The target is a two-component system response regulator from the Microgenomates group, possibly a single domain of it: MSNKSILLVEDDEFLQQLYFELLSNEKFHVTASGDGTEALKLIESKNWDLILLDIMLPGLDGFQIVEKLEKTQKKKLNTIVYLTNLDGNDDDLKKLKKVRKFMIKSDMSPLEFVENVKKLLSK

The starting design is a 64-residue minibinder: MRDKEEILEILKELAEGGKSYDEIFREWVRYIKNTPGVTMREVKEVFKEFRRQTLARKLRRRRR

Co-folded model of the target and the binder:
């Protein structure tokens, strides 16, 4: 559990810091990025145990990152979980289903966020 | 006291202890993880309110 690597992609500085501290407190090895172009390079550079990917990002957005990976590194989609505030339309739902799972950022408590990540990594 | 008011008061108390920003934030996050009934949105709202009150008192702040 403590040796699991997480890539956290979130451009909101407060939320990035909050998620980082919550996950580091659980002894996960966390790398953070606030830029979608940088995030794609990080995703491609090594195997992460979990990728938490915000959709709204400067540079490439989260959907664009997944589109690029779908063409070149499709297996990595199995480690991606979107972080979203999505209020859902049909096109967005299809895009959300291309990855392992999605979580709705604003409705989770800090404990729920941590527990969800732990469940994703304990399988 | 509501859970939002509680986590704001804890943040203020931590900030008055002479601790660094990073120490304050880490200790606050440990506390809020165990505070049921508070969403991530509400945590962000509390932090924004803390910064507003702290800025009004000090007339200055450092950006992070």
């Amino acid at each position: 559990m403590s040796n699991k690597s997480i890539l956290l992609v979130e451009d909101d500085e407060f939320l990035q810091q909050l998620y980082f501290e919550l996950l580091s407190n659980e002894k996960f090895h966390v790398t953070a990025s606030g830029d979608g172009t940088e995030a794609l390079k990080l995703i491609e550079s090594k195997n992460w145990d979990l990728i938490l990917l915000d959709i709204m990002l400067p540079g490439l957005d989260g959907f664009q990152i997944v589109e690029k990976l779908e063409k070149t590194q499709k297996k990595k989609l199995n480690t991606i979980v979107y972080l979203t505030n999505l209020d859902g339309n049909d096109d967005d739902l299809k895009k959300l289903k291309k990855v392992r799972k999605f979580m709705i950022k604003s409705d989770m408590s800090p404990l729920e966020f941590v527990e969800n990540v732990k469940k994703l990594l304990s399988k | 006291m509501r859970d939002k008011e509680e986590i704001l008061e804890i943040l203020k108390e931590l900030a008055e202890g002479g601790k660094s920003y990073d120490e304050i934030f880490r200790e606050w996050v440990r506390y809020i993880k165990n505070t049921p009934g508070v969403t991530m949105r509400e945590v962000k709202e509390v932090f924004k309110e803390f910064r507003r009150q702290t800025l009004a008192r000090k007339l200055r702040r450092r950006r992070r």

The binder's second and third helices cover a hydrophobic patch formed by target F14, L18, Y19, L22, P110 and F113. Around it lie polar target residues, including D12, Q17, E21, N25 and E26. All structures and binding changes here are computed by a model that scores predicted interfaces; none is measured. Each variant is compared with its parent, the best design so far.

## Variant 1: positions 2, 26 and 30

Replacing R to S at position 2 and R to K at positions 26 and 30 is predicted to improve binding. In helix 2, binder K26 still lies against target E21, keeping a positive charge beside the acid, while binder K30 rests on target N25 where arginine makes a hydrogen bond. Position 2 has no lasting contact. These small differences leave the gain unexplained. This variant becomes the parent.

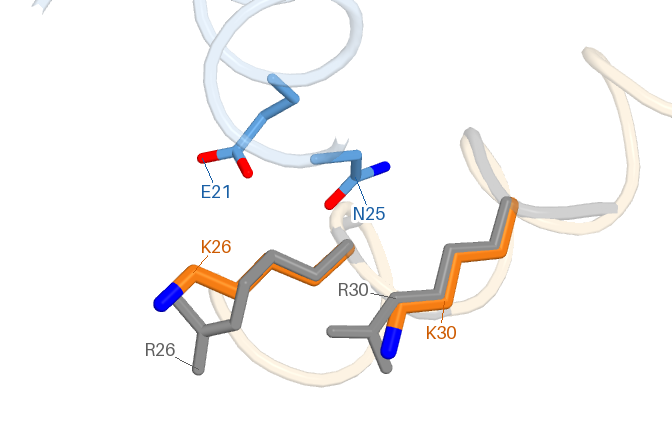
R to K at positions 26 and 30, with old side chains gray, new ones orange, and target E21 and N25 blue. Here and below, any dashes link polar atoms that lie close in one sampled model; the discussion ignores those that don't recur across predictions.

## Variant 2: positions 25 and 39

F to Y at position 25 with T to A at position 39 is predicted to impair binding greatly. In the parent, F25 spans target F14, Q17, L18 and E21, and loop residue T39 touches target D107. The variant cannot be placed reliably. Burying a hydroxyl may be costly, though the loop replacement could also contribute.

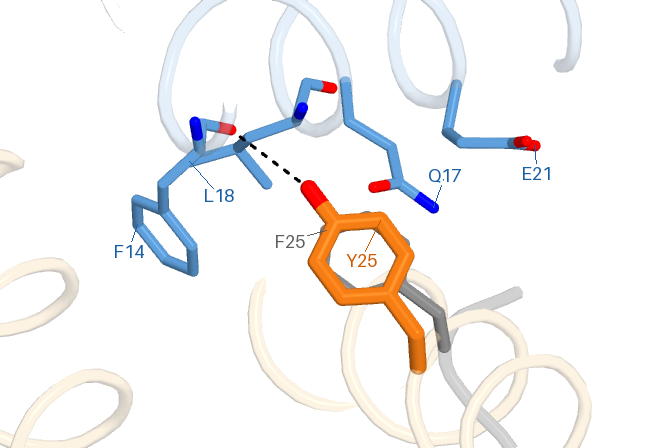
F to Y at position 25, with target F14, Q17, L18 and E21.

## Variant 3: positions 40 and 44

M to D at position 40 with K to S at position 44 is far inferior by the score. In the parent's helix 3, M40 nestles among target L18, Y19, S109, P110 and F113, while binder K44 forms a salt bridge with target D12. No dependable complex emerges, plausibly because a charge enters a greasy pocket just as a charge pair disappears.

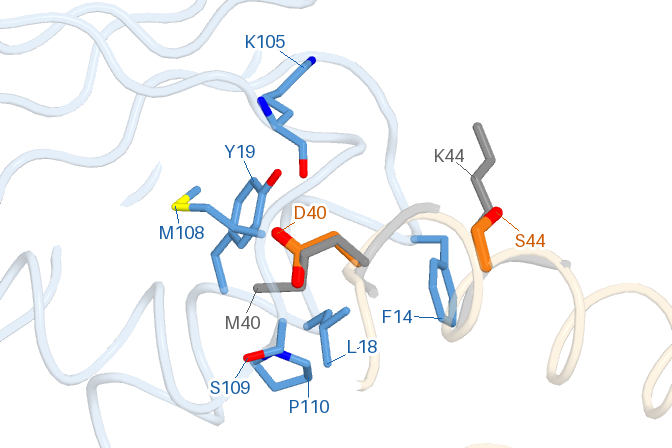
M to D at position 40 and K to S at position 44, overlaid on the parent's pose, with target F14, L18, Y19 and P110.

## Variant 4: positions 25 and 39

Together, F to L at position 25 and T to R at position 39 are predicted to be harmful. Binder L25 reaches target Q17 and E21 but misses F14 and L18, suggesting that the ring is needed to reach the hydrophobic patch. Binder R39 still touches target D107, while binder K33 loses target L22.

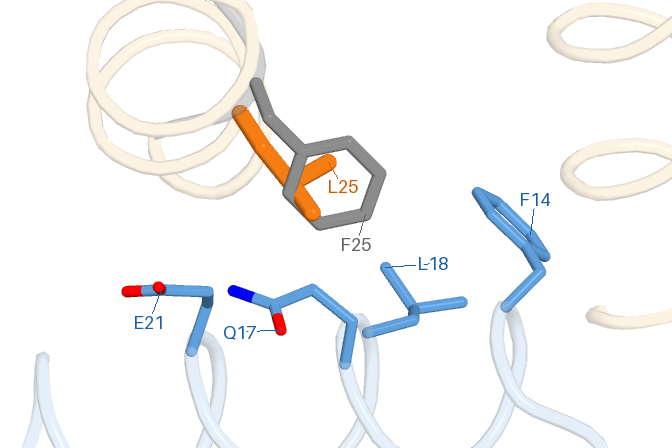
F to L at position 25, with target F14, Q17, L18 and E21.

## Variant 5: positions 25 and 44

F to H at position 25 with K to T at position 44 is predicted to impair binding severely. The more polar histidine retains only target Q17. Threonine still touches target F14 but cannot form the salt bridge to D12. Either loss could matter.

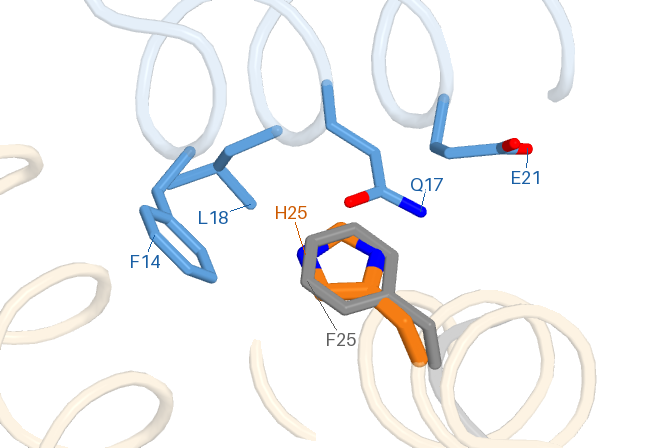
F to H at position 25, with target F14, Q17, L18 and E21.

## Variant 6: positions 32 and 40

I to V at position 32 with M to I at position 40 is superior by the score. Binder V32 stays against target P110. Binder I40 trades packing against target L18 for M108, keeping the other pocket contacts and the backbone hydrogen bond to M108. A stiffer, branched side chain may suit this pocket, but neither replacement is tested alone. Both carry forward into the new parent.

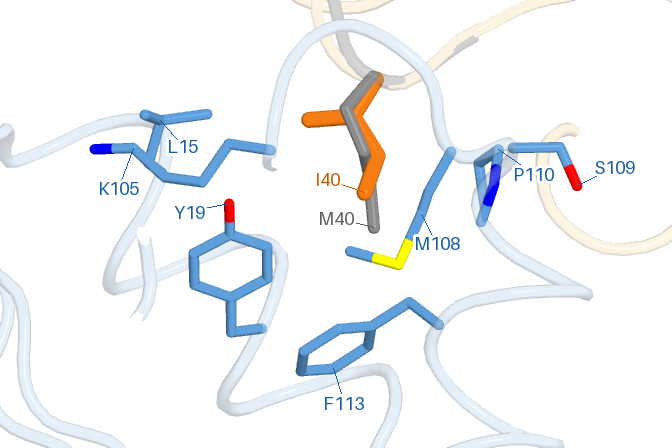
M to I at position 40, with target Y19, M108, S109, P110 and F113.

## Variant 7: positions 29 and 33

V to K at position 29 with K to R at position 33 is predicted to be very harmful. The parent's V29 sits against target L18, E21 and L22; its K33 touches target L22 and L111 and pairs with E26. The variant's placement is uncertain. Since arginine preserves the charge, forcing lysine against the leucines at position 29 seems the likelier problem.

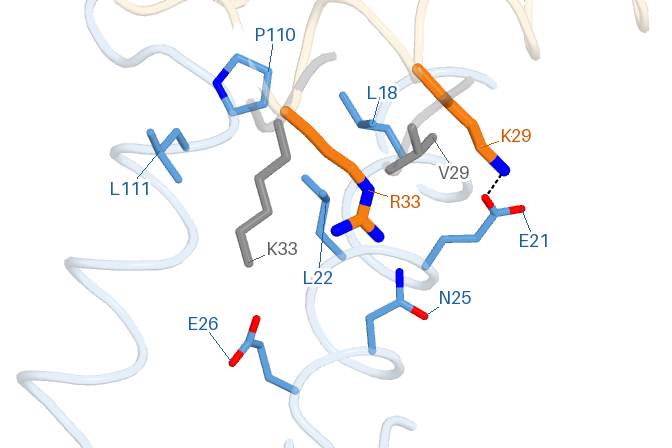
V to K at position 29 and K to R at position 33, with target L18, E21, L22, E26 and L111.

## Variant 8: positions 8, 33 and 62

L to R at position 8, K to P at position 33 and R to E at position 62 are together predicted to be harmless, without displacing the parent. Positions 8 and 62 make no stable target contact. Proline keeps target L22 and L111 but gives up the E26 salt bridge. Binder W28 also loses target F14, and binder I40 loses target F113. Proline often disrupts helices, but may be tolerated near the end of helix 2.

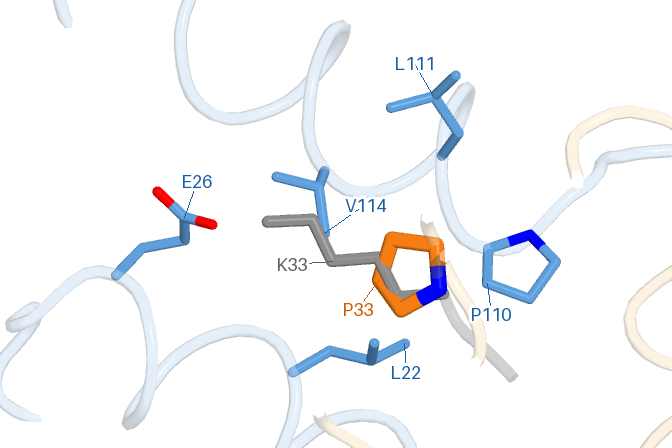
K to P at position 33, with target L22, E26 and L111.

## Variant 9: positions 47 and 59

F to W at position 47 with L to R at position 59 leaves predicted binding about level. In helix 3, tryptophan meets target F14 as phenylalanine does, so the larger ring appears to fit without adding a partner. Neither residue at position 59 engages the target steadily.

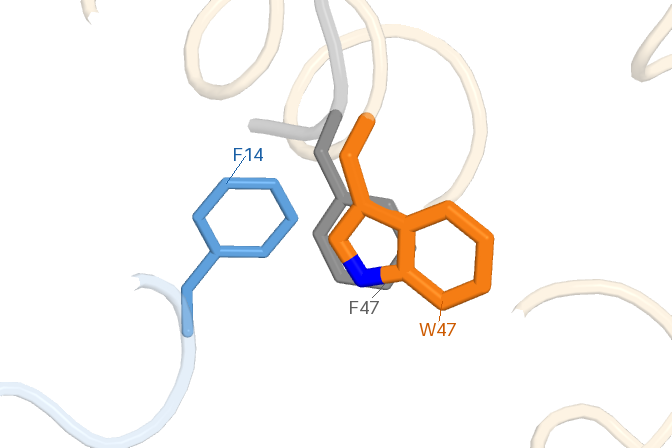
F to W at position 47, with target F14.

## Variant 10: positions 21 and 41

Y to L at position 21 with R to H at position 41 is predicted to be harmless. Position 21 loses its hydrogen bond and packing with target Q17, and position 41 lets go of target S106. These polar partners appear dispensable, perhaps because water serves them equally well.

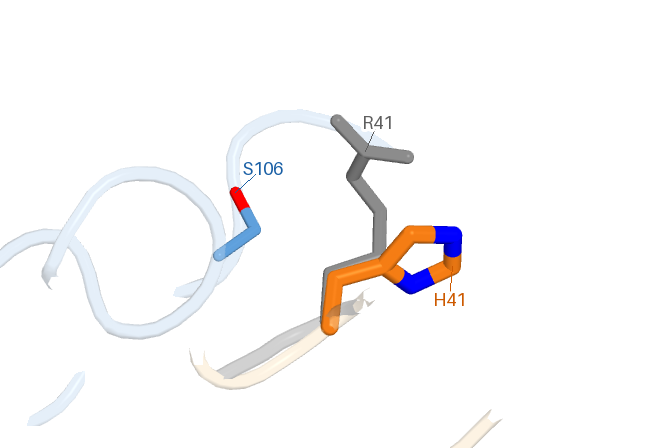
R to H at position 41, with target S106.

## Variant 11: positions 33 and 38

K to P at position 33 with V to A at position 38 is inferior by the score. The bridge to target E26 goes, as does binder I40's contact with target F113, but variant 8 tolerates both losses. That points toward loop position 38. Valine and alanine both merely graze target S109 and P110, so the contacts offer no clear explanation.

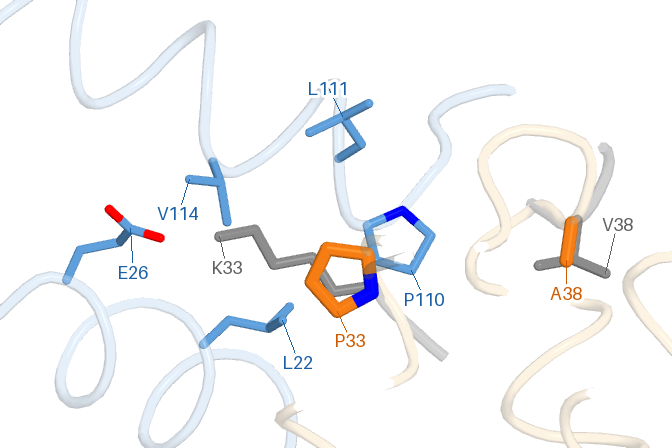
K to P at position 33 and V to A at position 38, with target L22, E26, P110 and L111.

## Variant 12: positions 28, 33 and 38

W to Y at position 28, K to P at position 33 and V to A at position 38 are predicted to impair binding greatly. Tyrosine leaves target F14 and only brushes L18 and P110, while proline scarcely reaches target L111. Binder V29 shifts from target L18 to N25, binder V32 gains target L22, and binder I40 loses target Y19 and F113. Only position 28 differs from variant 11, suggesting that tryptophan helps seat the binder, at least in this background.

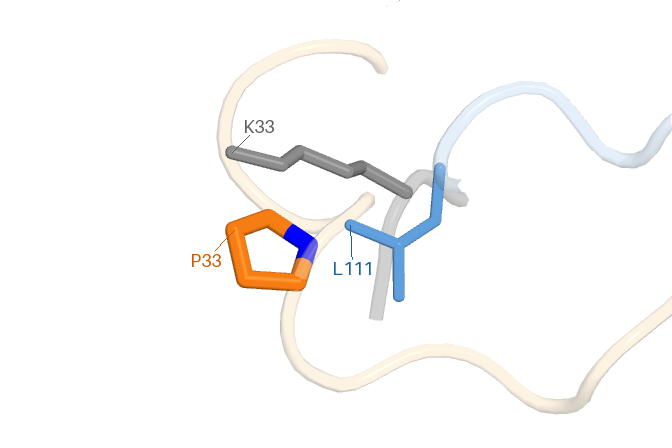
K to P at position 33, with the parent overlaid on the new pose beside target L111.

## Variant 13: positions 33 and 47

K to P at position 33 with F to W at position 47 scores about the same as the parent. Proline holds target L22 and L111, and tryptophan holds target F14. As in variant 8, losing the bridge to target E26, binder W28's contact with target F14 and binder I40's with target F113 carries little apparent cost.

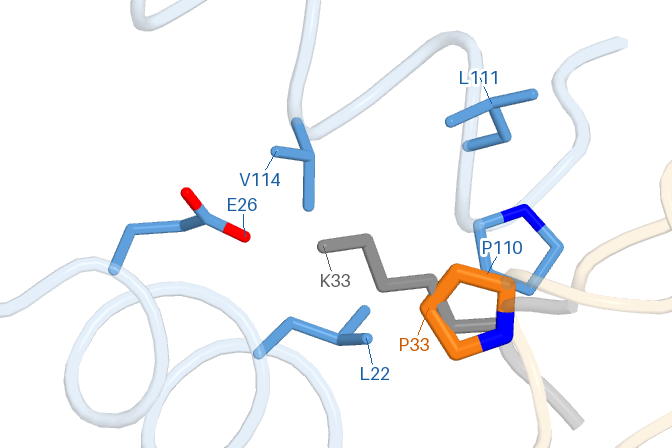
K to P at position 33, with target L22, E26 and L111.

## Variant 14: positions 26, 29 and 40

Combining K to R at position 26, V to I at position 29 and I to V at position 40 is predicted to be harmful. Positions 26 and 29 keep their partners. Binder V40 retains the backbone hydrogen bond and gains target L18, but no longer packs against M108, S109 or F113. An underfilled pocket is a plausible cause, though not an isolated one.

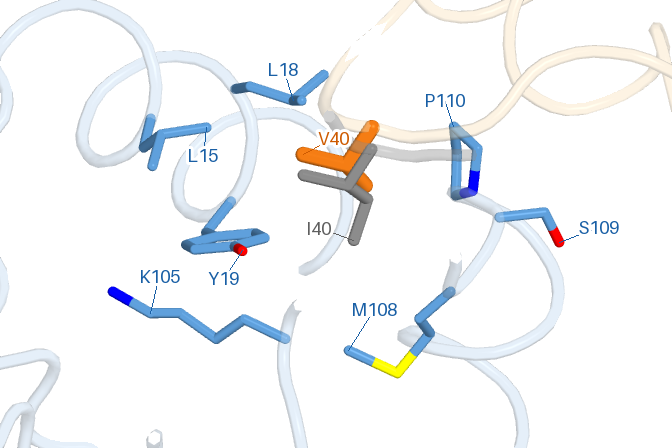
I to V at position 40, with target L18, Y19, M108 and P110.

## Variant 15: positions 33, 40 and 47

K to H at position 33, I to A at position 40 and F to H at position 47 give an inferior score. Binder H33 adds target V114 but loses the E26 bridge, binder H47 still meets target F14, and binder R41 loses target S106. Alanine keeps only target Y19 and the backbone bond to M108, again suggesting too little bulk in the pocket.

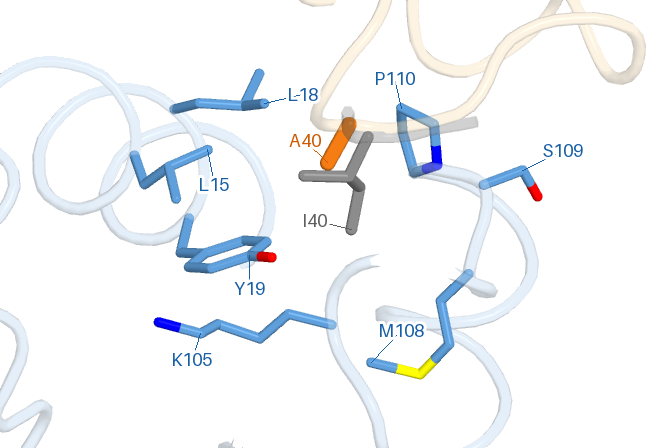
I to A at position 40, with target Y19, M108 and P110.

## Variant 16: positions 9 and 47

E to A at position 9 with F to W at position 47 is predicted to be neutral. Position 9, in helix 1, has no persistent target contact either way. Tryptophan again lies against target F14, and binder I40's loss of target F113 appears tolerable.

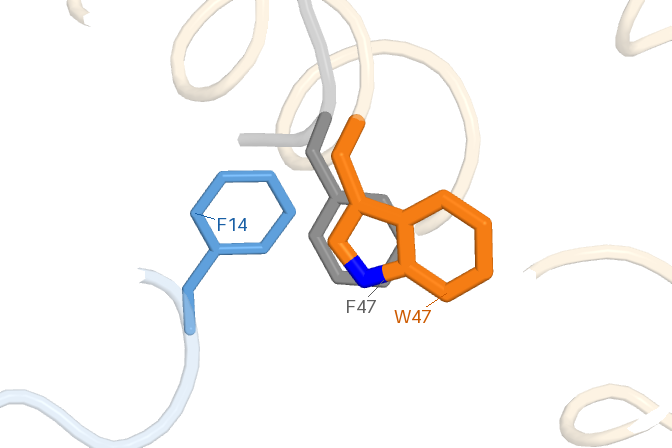
F to W at position 47, with target F14.

## Variant 17: positions 40 and 41

I to T at position 40 with R to E at position 41 is predicted to be very harmful. No trustworthy pose is available to compare contacts. Threonine would bring a hydroxyl into the pocket by target Y19 and P110, and glutamate reverses the charge beside target S106. Variant 10 tolerates losing the arginine, which casts suspicion on threonine without clearing glutamate.

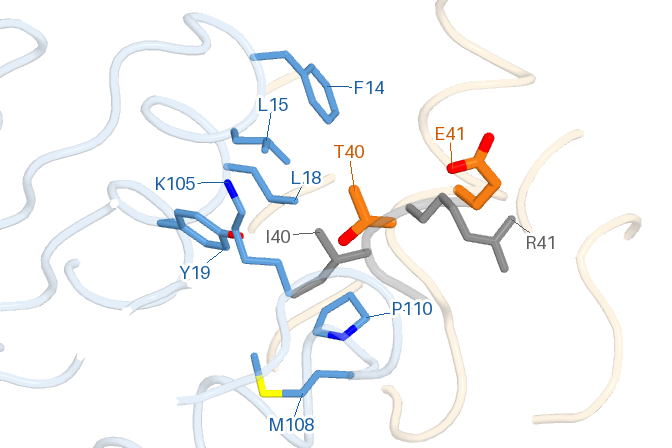
I to T at position 40 and R to E at position 41, overlaid on the parent's pose, with target Y19, K105, M108 and P110.

## Variant 18: positions 32, 40 and 44

V to L at position 32, I to N at position 40 and K to M at position 44 are far inferior by the score. Leucine keeps target P110. Asparagine adds a hydrogen bond to the backbone of target M108, yet packs only against P110. Methionine keeps target L15 but loses F14 and the D12 bridge, and binder W28 also loses target F14. The extra hydrogen bond apparently cannot repay these losses.

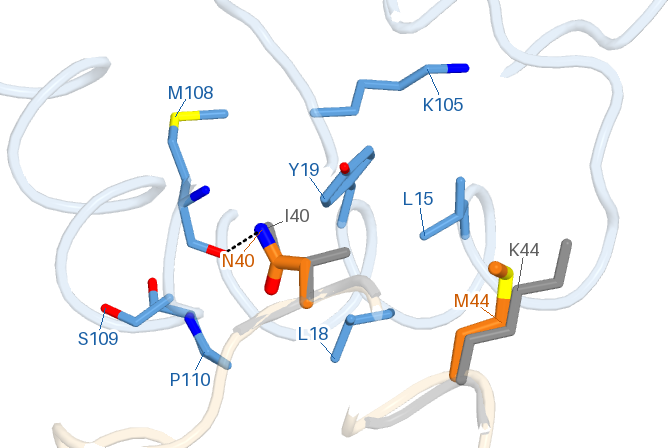
I to N at position 40 and K to M at position 44, with target L15, Y19, M108 and P110.

## What the target favors

The best design by the score is variant 6, which carries S2, K26, K30, V32 and I40: MSDKEEILEILKELAEGGKSYDEIFKEWVKYVKNTPGVTIREVKEVFKEFRRQTLARKLRRRRR

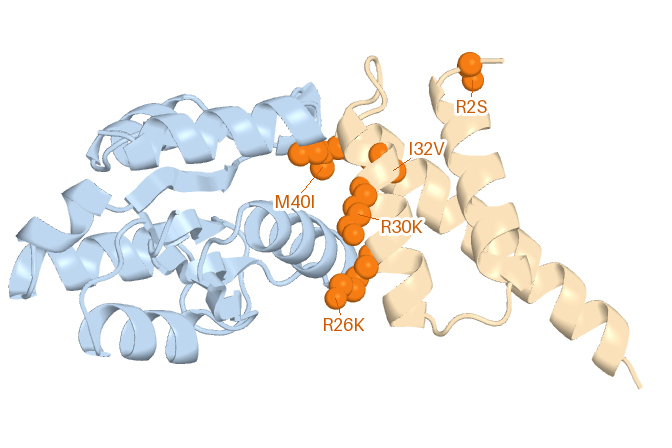
The final complex, with the target pale blue, the binder pale orange and side chains that differ from the start as orange spheres.

The predictions favor a hydrophobic center, with binder F25 against target F14 and L18, binder V29 against target L18 and L22, and binder V32 and V43 against target P110. Binder position 40 is best served by isoleucine or methionine, filling the pocket by target Y19 and P110 while its backbone bonds to target M108. Target F14 is further covered by binder W28 and either F or W at position 47. At the rim, the favored design pairs binder K44 with target D12, whereas the bridge to target E26 and the hydrogen bond to target Q17 appear optional.

Because replacements come in groups, the cautions are inferences. The predictions disfavor small, polar or charged residues at binder position 40, exchanging F25 for Y, L or H, adding charge at position 29, removing K44, and shrinking W28 or V38, at least alongside P33.